Client: How does a nanobody grip a surface where acidic side chains sit right beside greasy ones? My target is a contact-dependent growth inhibition system immunity protein from Streptomyces.

Target: MRVPLGELSAADLRTLLSRQVALPYVLPFAVRLLIEEPLLDACFYEGDLLLAAVNAPASAWALLPEPGARLRAVITTLPEAMVAGLTRGAAEDLARFVARPEMLR

Starting nanobody: QVQLVESGGGLVQAGGSLRLSCAASGFTISTKSMRWYRQAPGKEREWVAAIYSLSGSTYYADSVKGRFTISRDNAKNTVYLQMNSLKPEDTAVYYCNVFIVDENLPPENYWGQGTQVTVSA

Computed backbone of the complex, before any changes:
């Protein structure tokens, strides 16, 4: 089975993120989708791709300061009411990701 | 140049309906997530509805669910807010919003000038 990285579906990205496969290459593609639809239901539920991305290891995000900054900016625009409708613990996971200093990049 | 122009506001009695329009220029709405906010006198701006570009999914604040519908007409580059069963507490200035991430600029929210909706008892 062969899928070019530029044609990965949201579901493919979610799967690769959960398996921690090729994170420095997968995360930028996930961010491009999440900029336009942060609560995208990729496979299982609304916000599943977002939560998989923000829960990727800090070491992967350290390689990606620009995509990380873009995702943090998008998350800060999410209405609290929309975040409150997500799975248990989502608000804490998002807050933790946003709290990472952009100055570390 | 990104521009959003709201229209369709006015005075309506409780239980009535209005349809707001947000005409966009400088970008294509079919590729962007579009939102409506409102601000009542003396209150902070609050989110009302959103329509997302990839799935077309729509989302609503609890206070308007079942009464308001966000939609878009890509051919007219226009987003709509159909407001039914209006209540006095819906009285506010309504704003259209888009969040754009440009490779050459910091991410930015763009807002229209707003359109006044007044619901009398």
């Amino acid at each position: 089975m062969r899928v070019p990285l530029g044609e990965l579906s949201a579901a493919d990205l979610r799967t690769l993120l959960s398996r921690q496969v090729a994170l420095p290459y997968v995360l930028p593609f996930a961010v491009r989708l999440l900029i336009e639809e942060p609560l995208l239901d990729a496979c299982f539920y609304e916000g599943d791709l977002l939560l998989a991305a923000v829960n990727a290891p800090a070491s992967a995000w350290a390689l990606l300061p620009e995509p990380g900054a873009r995702l943090r900016a998008v998350i800060t625009t999410l209405p609290e009411a929309m975040v409150a409708g997500l799975t248990r613990g989502a608000a804490e996971d998002l807050a933790r990701f946003v709290a990472r200093p952009e100055m570390l990049r | 140049q990104v521009q959003l122009v709201e229209s369709g506001g006015g005075l309506v009695q409780a239980g009535g309906s209005l349809r707001l329009s947000c005409a966009a220029s400088g970008f294509t709405i079919s590729t962007k997530s579009m939102r409506w906010y409102r601000q009542a006198p003396g209150k902070e701006r609050e989110w009302v509805a959103a329509i997302y570009s990839l799935s077309g999914s729509t989302y609503y604040a609890d206070s308007v669910k079942g009464r308001f519908t966000i939609s878009r007409d890509n051919a007219k580059n226009t987003v709509y807010l159909q407001m039914n069963s209006l209540k006095p507490e819906d009285t506010a200035v309504y704003y259209c919003n888009v969040f754009i991430v440009d490779e050459n600029l910091p991410p930015e929210n763009y807002w229209g000038q707003g359109t006044q909706v007044t619901v009398s008892a």

Consultant: It has to cover nonpolar patches while leaving the carboxylates water or polar partners. Numbering each chain sequentially, binder K32 pairs with target E36, and CDR2 meets target E37, E46 and M82. Framework W47 covers target P79, A81 and M82, while CDR3 lies along the target helix bearing R70 and T77. All structures and binding outcomes here are computed, not measured.

Client: Does Y59Q/N109F make the association less stable?

Consultant: Yes, predicted stability falls. Binder Y59 normally hydrogen-bonds to target E46 and rests against M82, while binder N109 grazes target T77. The variant has no reliable pose, and neither change can be blamed alone.

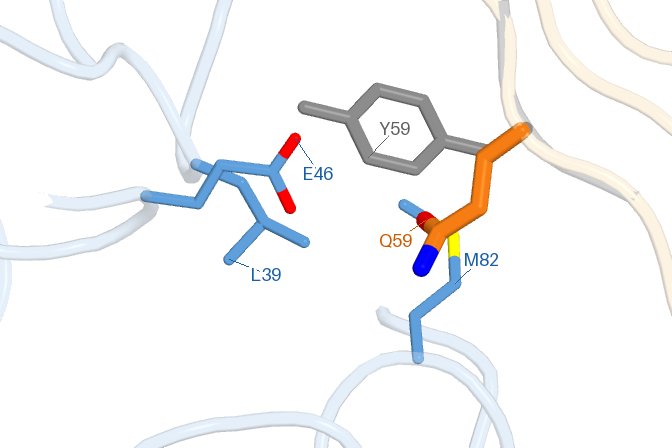
Y59Q overlaid on the earlier pose near target L39, E46 and M82, with the old side chain gray, the new orange and target residues blue. Each close-up shows one of several predicted models, with close polar atoms joined by dashes; some don't hold up in repeat predictions, and the text doesn't count them.

Client: Can you tell me whether L54E/Y59L damages the interface?

Consultant: Yes, predicted binding likely suffers. Binder L54 ordinarily touches target L33, E36 and E37, so a glutamate there may be repelled. But the tyrosine goes too, and no dependable pose emerges.

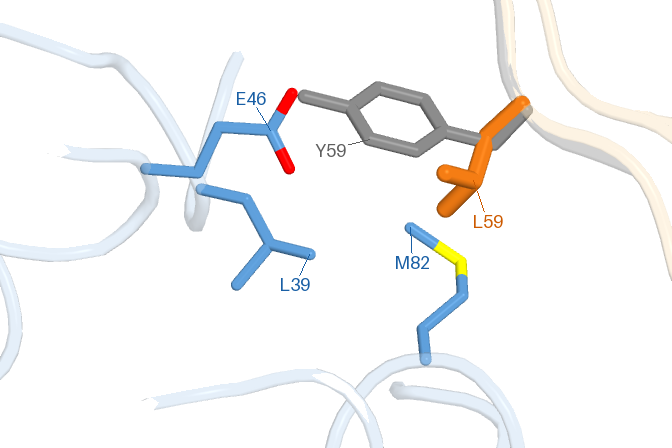
Y59L overlaid on the earlier pose near target L39, E46 and M82.

Client: Explain what K32A does to binding.

Consultant: It leaves predicted binding about the same. Alanine cannot keep the salt bridge to target E36, suggesting that bridge is dispensable, though the variant's placement is uncertain. The starting design remains the parent sequence.

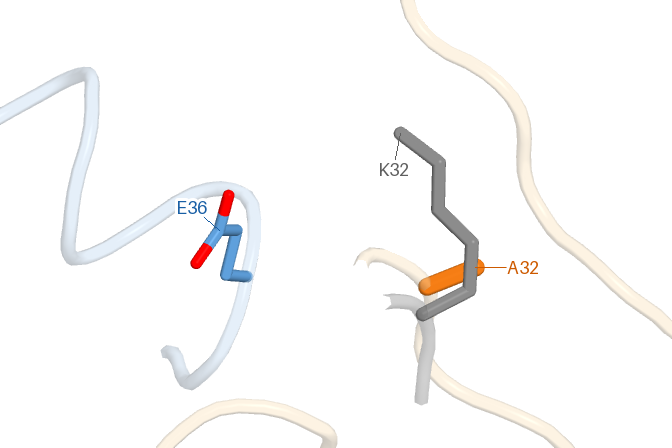
K32A beside target E36.

Client: Which binds more tightly, S57K or the parent sequence?

Consultant: S57K, in the predictions. Serine only brushes target E37, whereas lysine reaches target E46 and forms a salt bridge, plausibly explaining the gain. S57K joins the parent sequence.

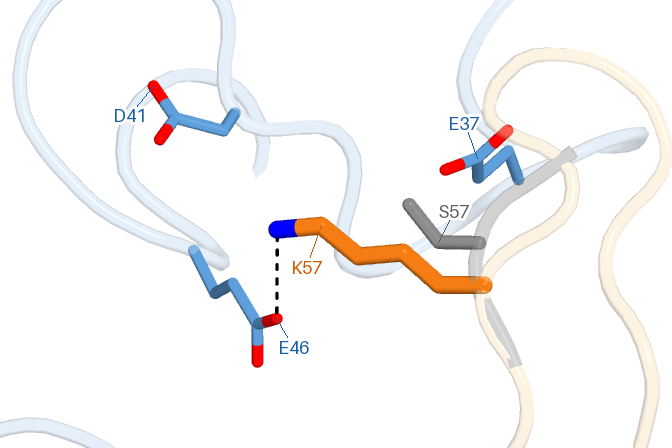
S57K with target E37, D41 and E46.

Client: Does Y59M destabilize the complex?

Consultant: Yes, it is modelled as less stable, with no trustworthy pose. Methionine is greasy but lacks the ring and hydroxyl that tyrosine presents to target M82 and E46, which may matter in this background.

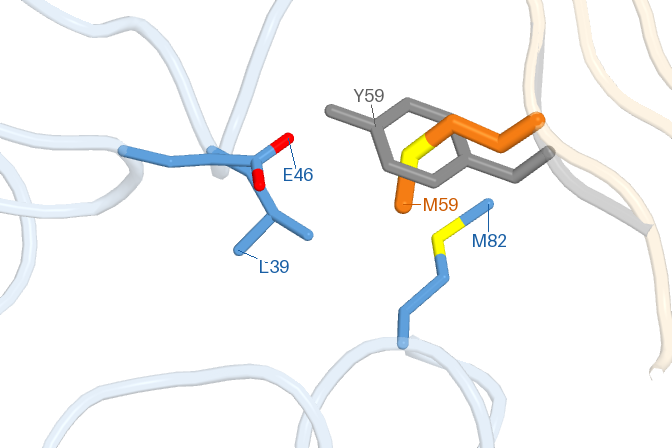
Y59M with target L39, E46 and M82.

Client: Would V101F damage the interface?

Consultant: Yes, binding is expected to suffer. Valine nestles against target I35 and R70. Phenylalanine may be too bulky there, although this variant cannot be placed confidently.

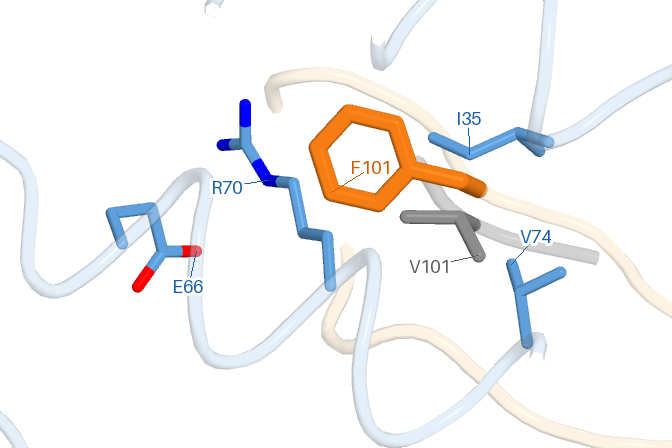
V101F with target I35, E66, R70 and V74.

Client: What does Y52F do to binding?

Consultant: It enhances predicted binding and is carried forward. The ring keeps its contacts with target E37, P38 and M82 and adds L39. Shedding the hydroxyl probably suits this largely nonpolar spot.

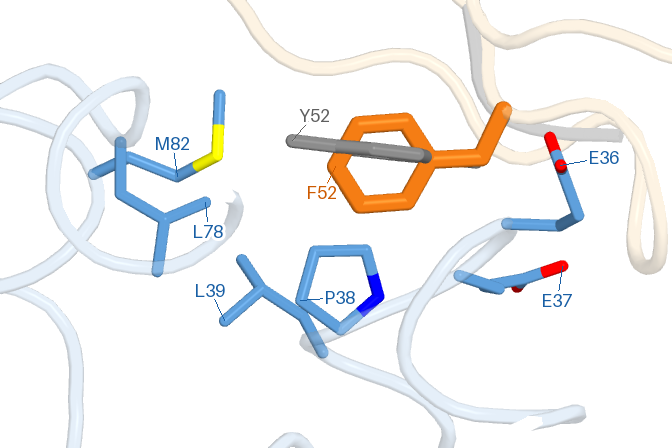
Y52F with target E37, P38, L39 and M82.

Client: Compare V101F on this new parent sequence: which binds more tightly?

Consultant: The parent sequence, by a wide predicted margin. Phenylalanine touches target I35 and R70 as valine does, but binder F99 loses target V74, suggesting the extra bulk disturbs neighbouring packing.

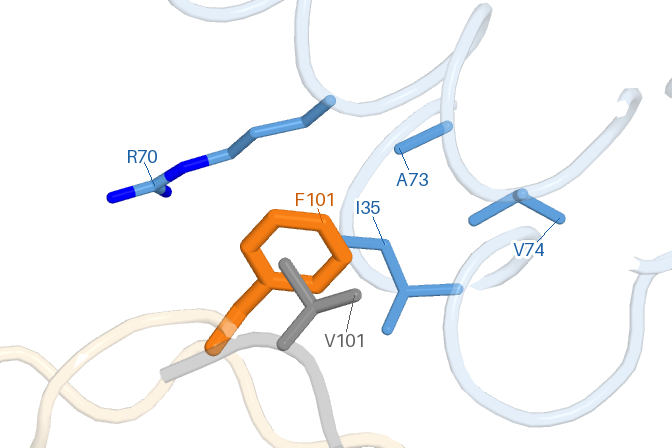
V101F with target I35, R70, A73 and V74.

Client: Does T31Y/V101W make association less stable?

Consultant: Yes, far less stable as modelled, with no reliable pose. Binder T31 only skims target E36. Tryptophan may crowd the valine's site at target I35 and R70, but its effect is not isolated.

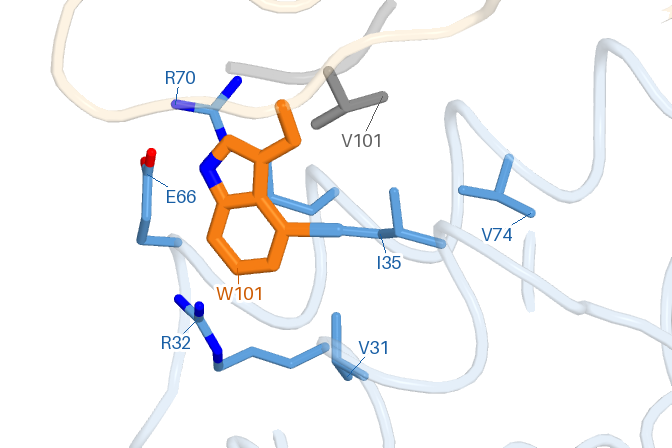
V101W with target residues including I35, R70 and V74.

Client: Can you say whether K32R/F52E harms the interface?

Consultant: Yes, predicted binding likely suffers greatly. Arginine could in principle still pair with target E36, but glutamate replaces a well-packed ring with negative charge beside target E37. That suspicion stays tentative, given paired changes and no settled pose.

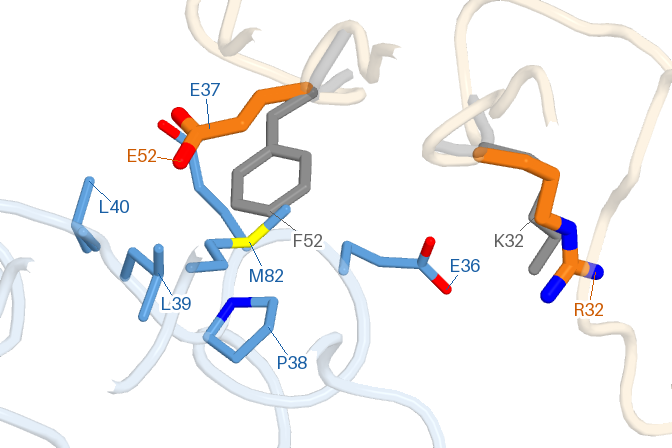
K32R/F52E overlaid on the earlier pose near target E36, E37, P38 and M82.

Client: Explain the effect of R35L/F99Y.

Consultant: It impairs predicted binding. Binder R35 hydrogen-bonds to target T77, including its backbone, whereas leucine just leans on target P79. The new tyrosine keeps target V74 and T77 but loses A73, and binder V101 loses target R70. Either change could be responsible.

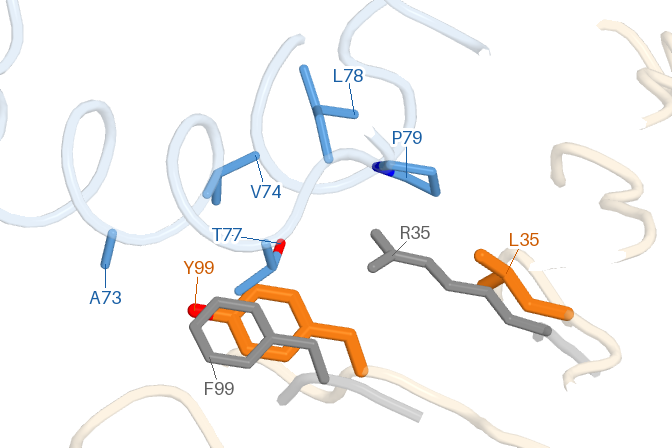
R35L/F99Y with target A73, V74, T77 and P79.

Client: Which holds tighter, F52S/N109S or the parent sequence?

Consultant: The parent sequence is predicted to, by far. Serine probably cannot replace the ring's coverage of target E37, P38, L39 and M82, while binder N109 has only marginal contact with target T77. The variant's pose is unresolved, and the changes cannot be separated.

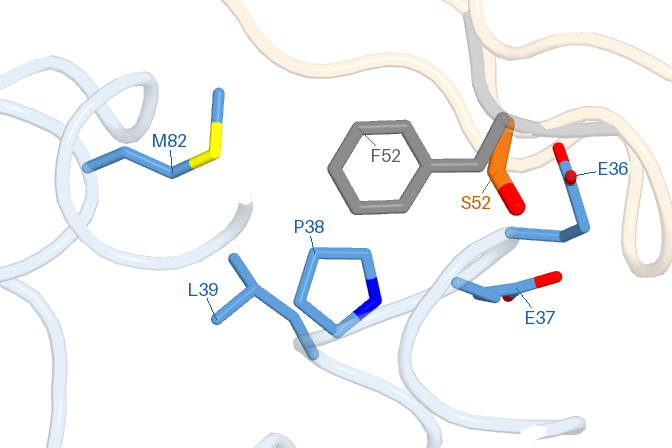
F52S overlaid on the earlier pose near target E37, P38, L39 and M82.

Client: Does K32P weaken the association?

Consultant: Yes, computed stability drops. The bridge to target E36 disappears, binder S33 loses its hydrogen bond to that residue's backbone, and binder F52 loses target L39. Since alanine appears tolerated, proline probably hurts by distorting the loop.

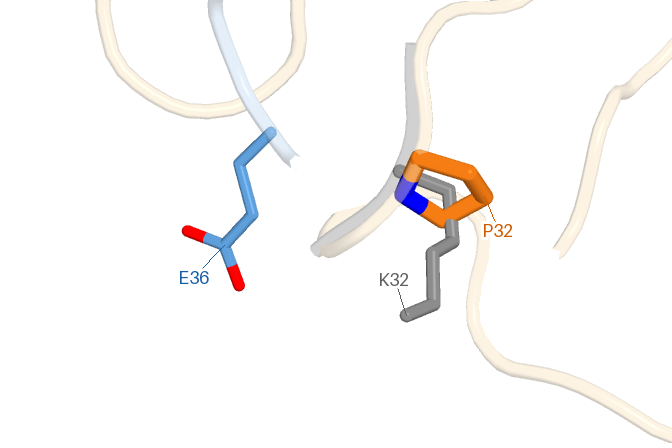
K32P beside target E36.

Client: Would R35K/Y59S damage the interface?

Consultant: No, predicted binding likely holds, though the parent sequence stays. Lysine trades arginine's bonds to target T77 for contact with M82, and serine makes no lasting contact. Binder L54 gains target L33, while binder F52 loses target P38 and L39. These contacts do not explain why losing the tyrosine is tolerated here.

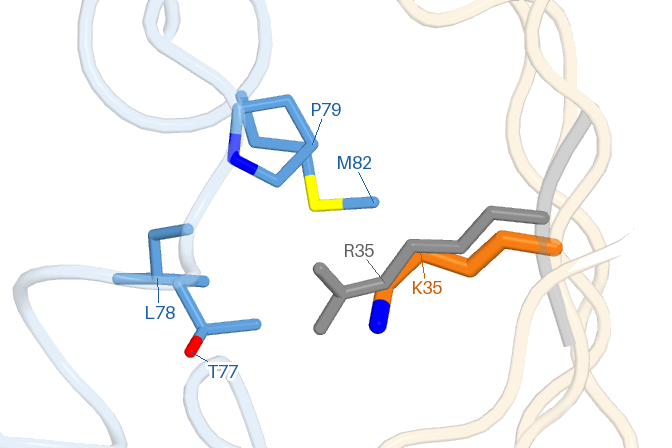
R35K with target T77, L78, P79 and M82.

Client: What does L54I/S55T do to binding?

Consultant: It enhances modelled binding, and both changes enter the parent sequence. The hydrogen bonds to target E37 persist, isoleucine adds contact with target L33, and threonine presses against E37. These beta-branched side chains may fit more snugly, though neither earns the credit alone.

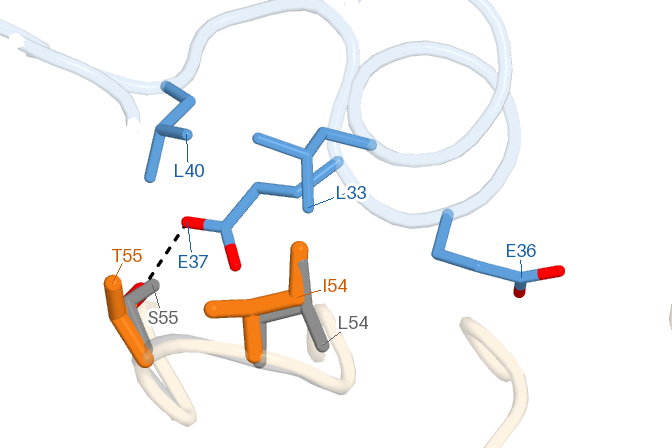
L54I/S55T with target L33, E36, E37 and L40.

Client: Compare V101F with the updated parent sequence: which binds more tightly?

Consultant: The parent sequence, by a large computed margin. The ring reaches target A73 and V74 as well as I35 and R70, but binder R35 loses its hydrogen bond to the backbone of target T77. Extra local contact apparently comes at the expense of fit elsewhere.

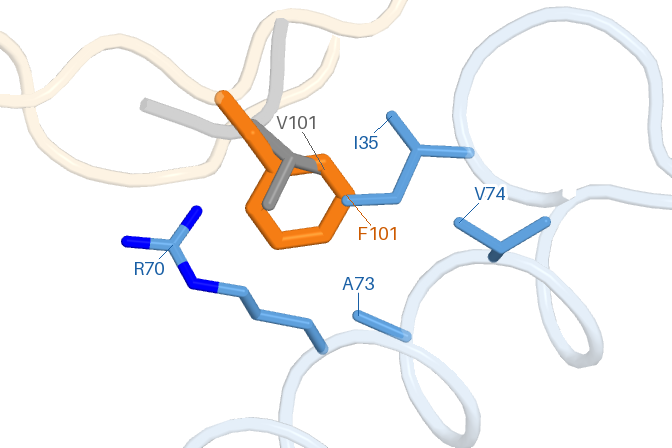
V101F with target I35, R70, A73 and V74.

Client: Does L105G make the complex less stable?

Consultant: No, predicted stability is about the same. Neither residue steadily engages the target, although binder K57 gains packing against target E46. The change is not kept.

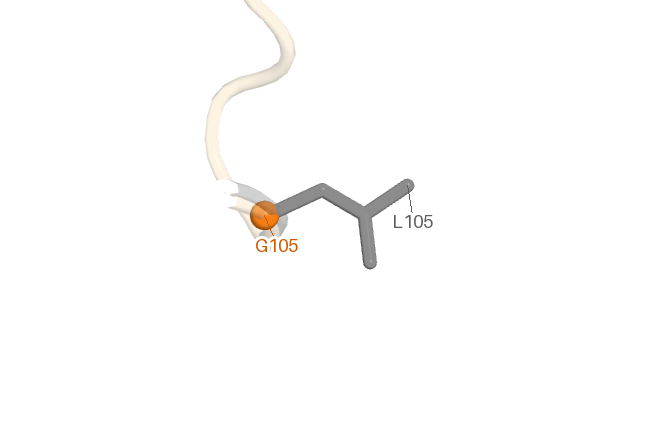
L105G, with no target residue close enough to draw.

Client: Can you tell me whether S53R harms the interface?

Consultant: Yes, predicted binding likely suffers badly. Serine scarcely meets target E36 and E37. Arginine settles against E36, while binder I54 loses that contact. Its bulk may disrupt the loop despite the complementary charge.

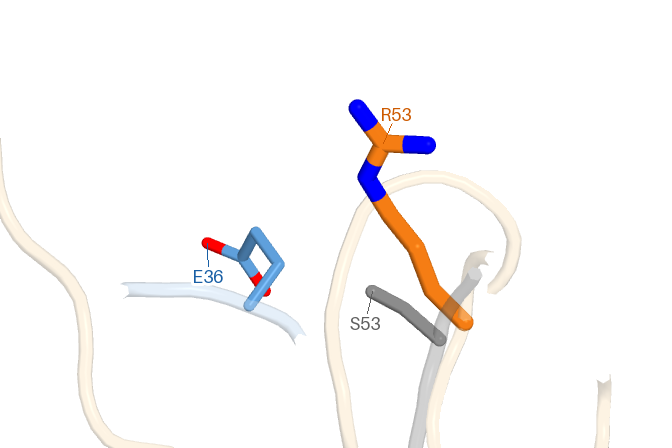
S53R beside target E36.

Client: Which design comes out best overall?

Consultant: The one carrying Y52F/L54I/S55T/S57K. It is predicted to bind far better than the start, with moderate confidence in the modelled interface.

Final sequence: QVQLVESGGGLVQAGGSLRLSCAASGFTISTKSMRWYRQAPGKEREWVAAIFSITGKTYYADSVKGRFTISRDNAKNTVYLQMNSLKPEDTAVYYCNVFIVDENLPPENYWGQGTQVTVSA

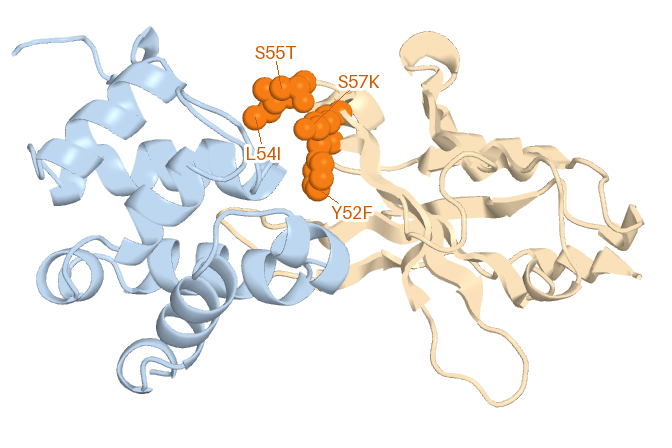
The final complex, with the target pale blue, the binder pale orange and the changed side chains as orange spheres.

Client: So what does this target want from a binder?

Consultant: The predictions favor a CDR2 that combines close packing with polar partners for the acids. That means a nonpolar ring at binder 52 over target P38 and M82, isoleucine and threonine together at binder 54 and 55 around target L33 and E37, and lysine at binder 57 facing target E46. Tyrosine is the safer choice at binder 59, although serine is tolerated alongside R35K.

Elsewhere, they favor compact valine at binder 101 against target I35 and R70. The model also has binder R35 hydrogen-bonding to target T77, binder F99 and W47 covering nonpolar patches, and the backbones of binder D102 and E103 bonding with target R70, though no variant isolates these contributions.

On the binder, the predictions argue against large aromatics at 101, arginine at 53 and proline at 32. Paired changes also cast doubt on acids at 52 or 54 and on losing the ring at 52. Added positive charge or contact seems to help only where the surrounding fit survives.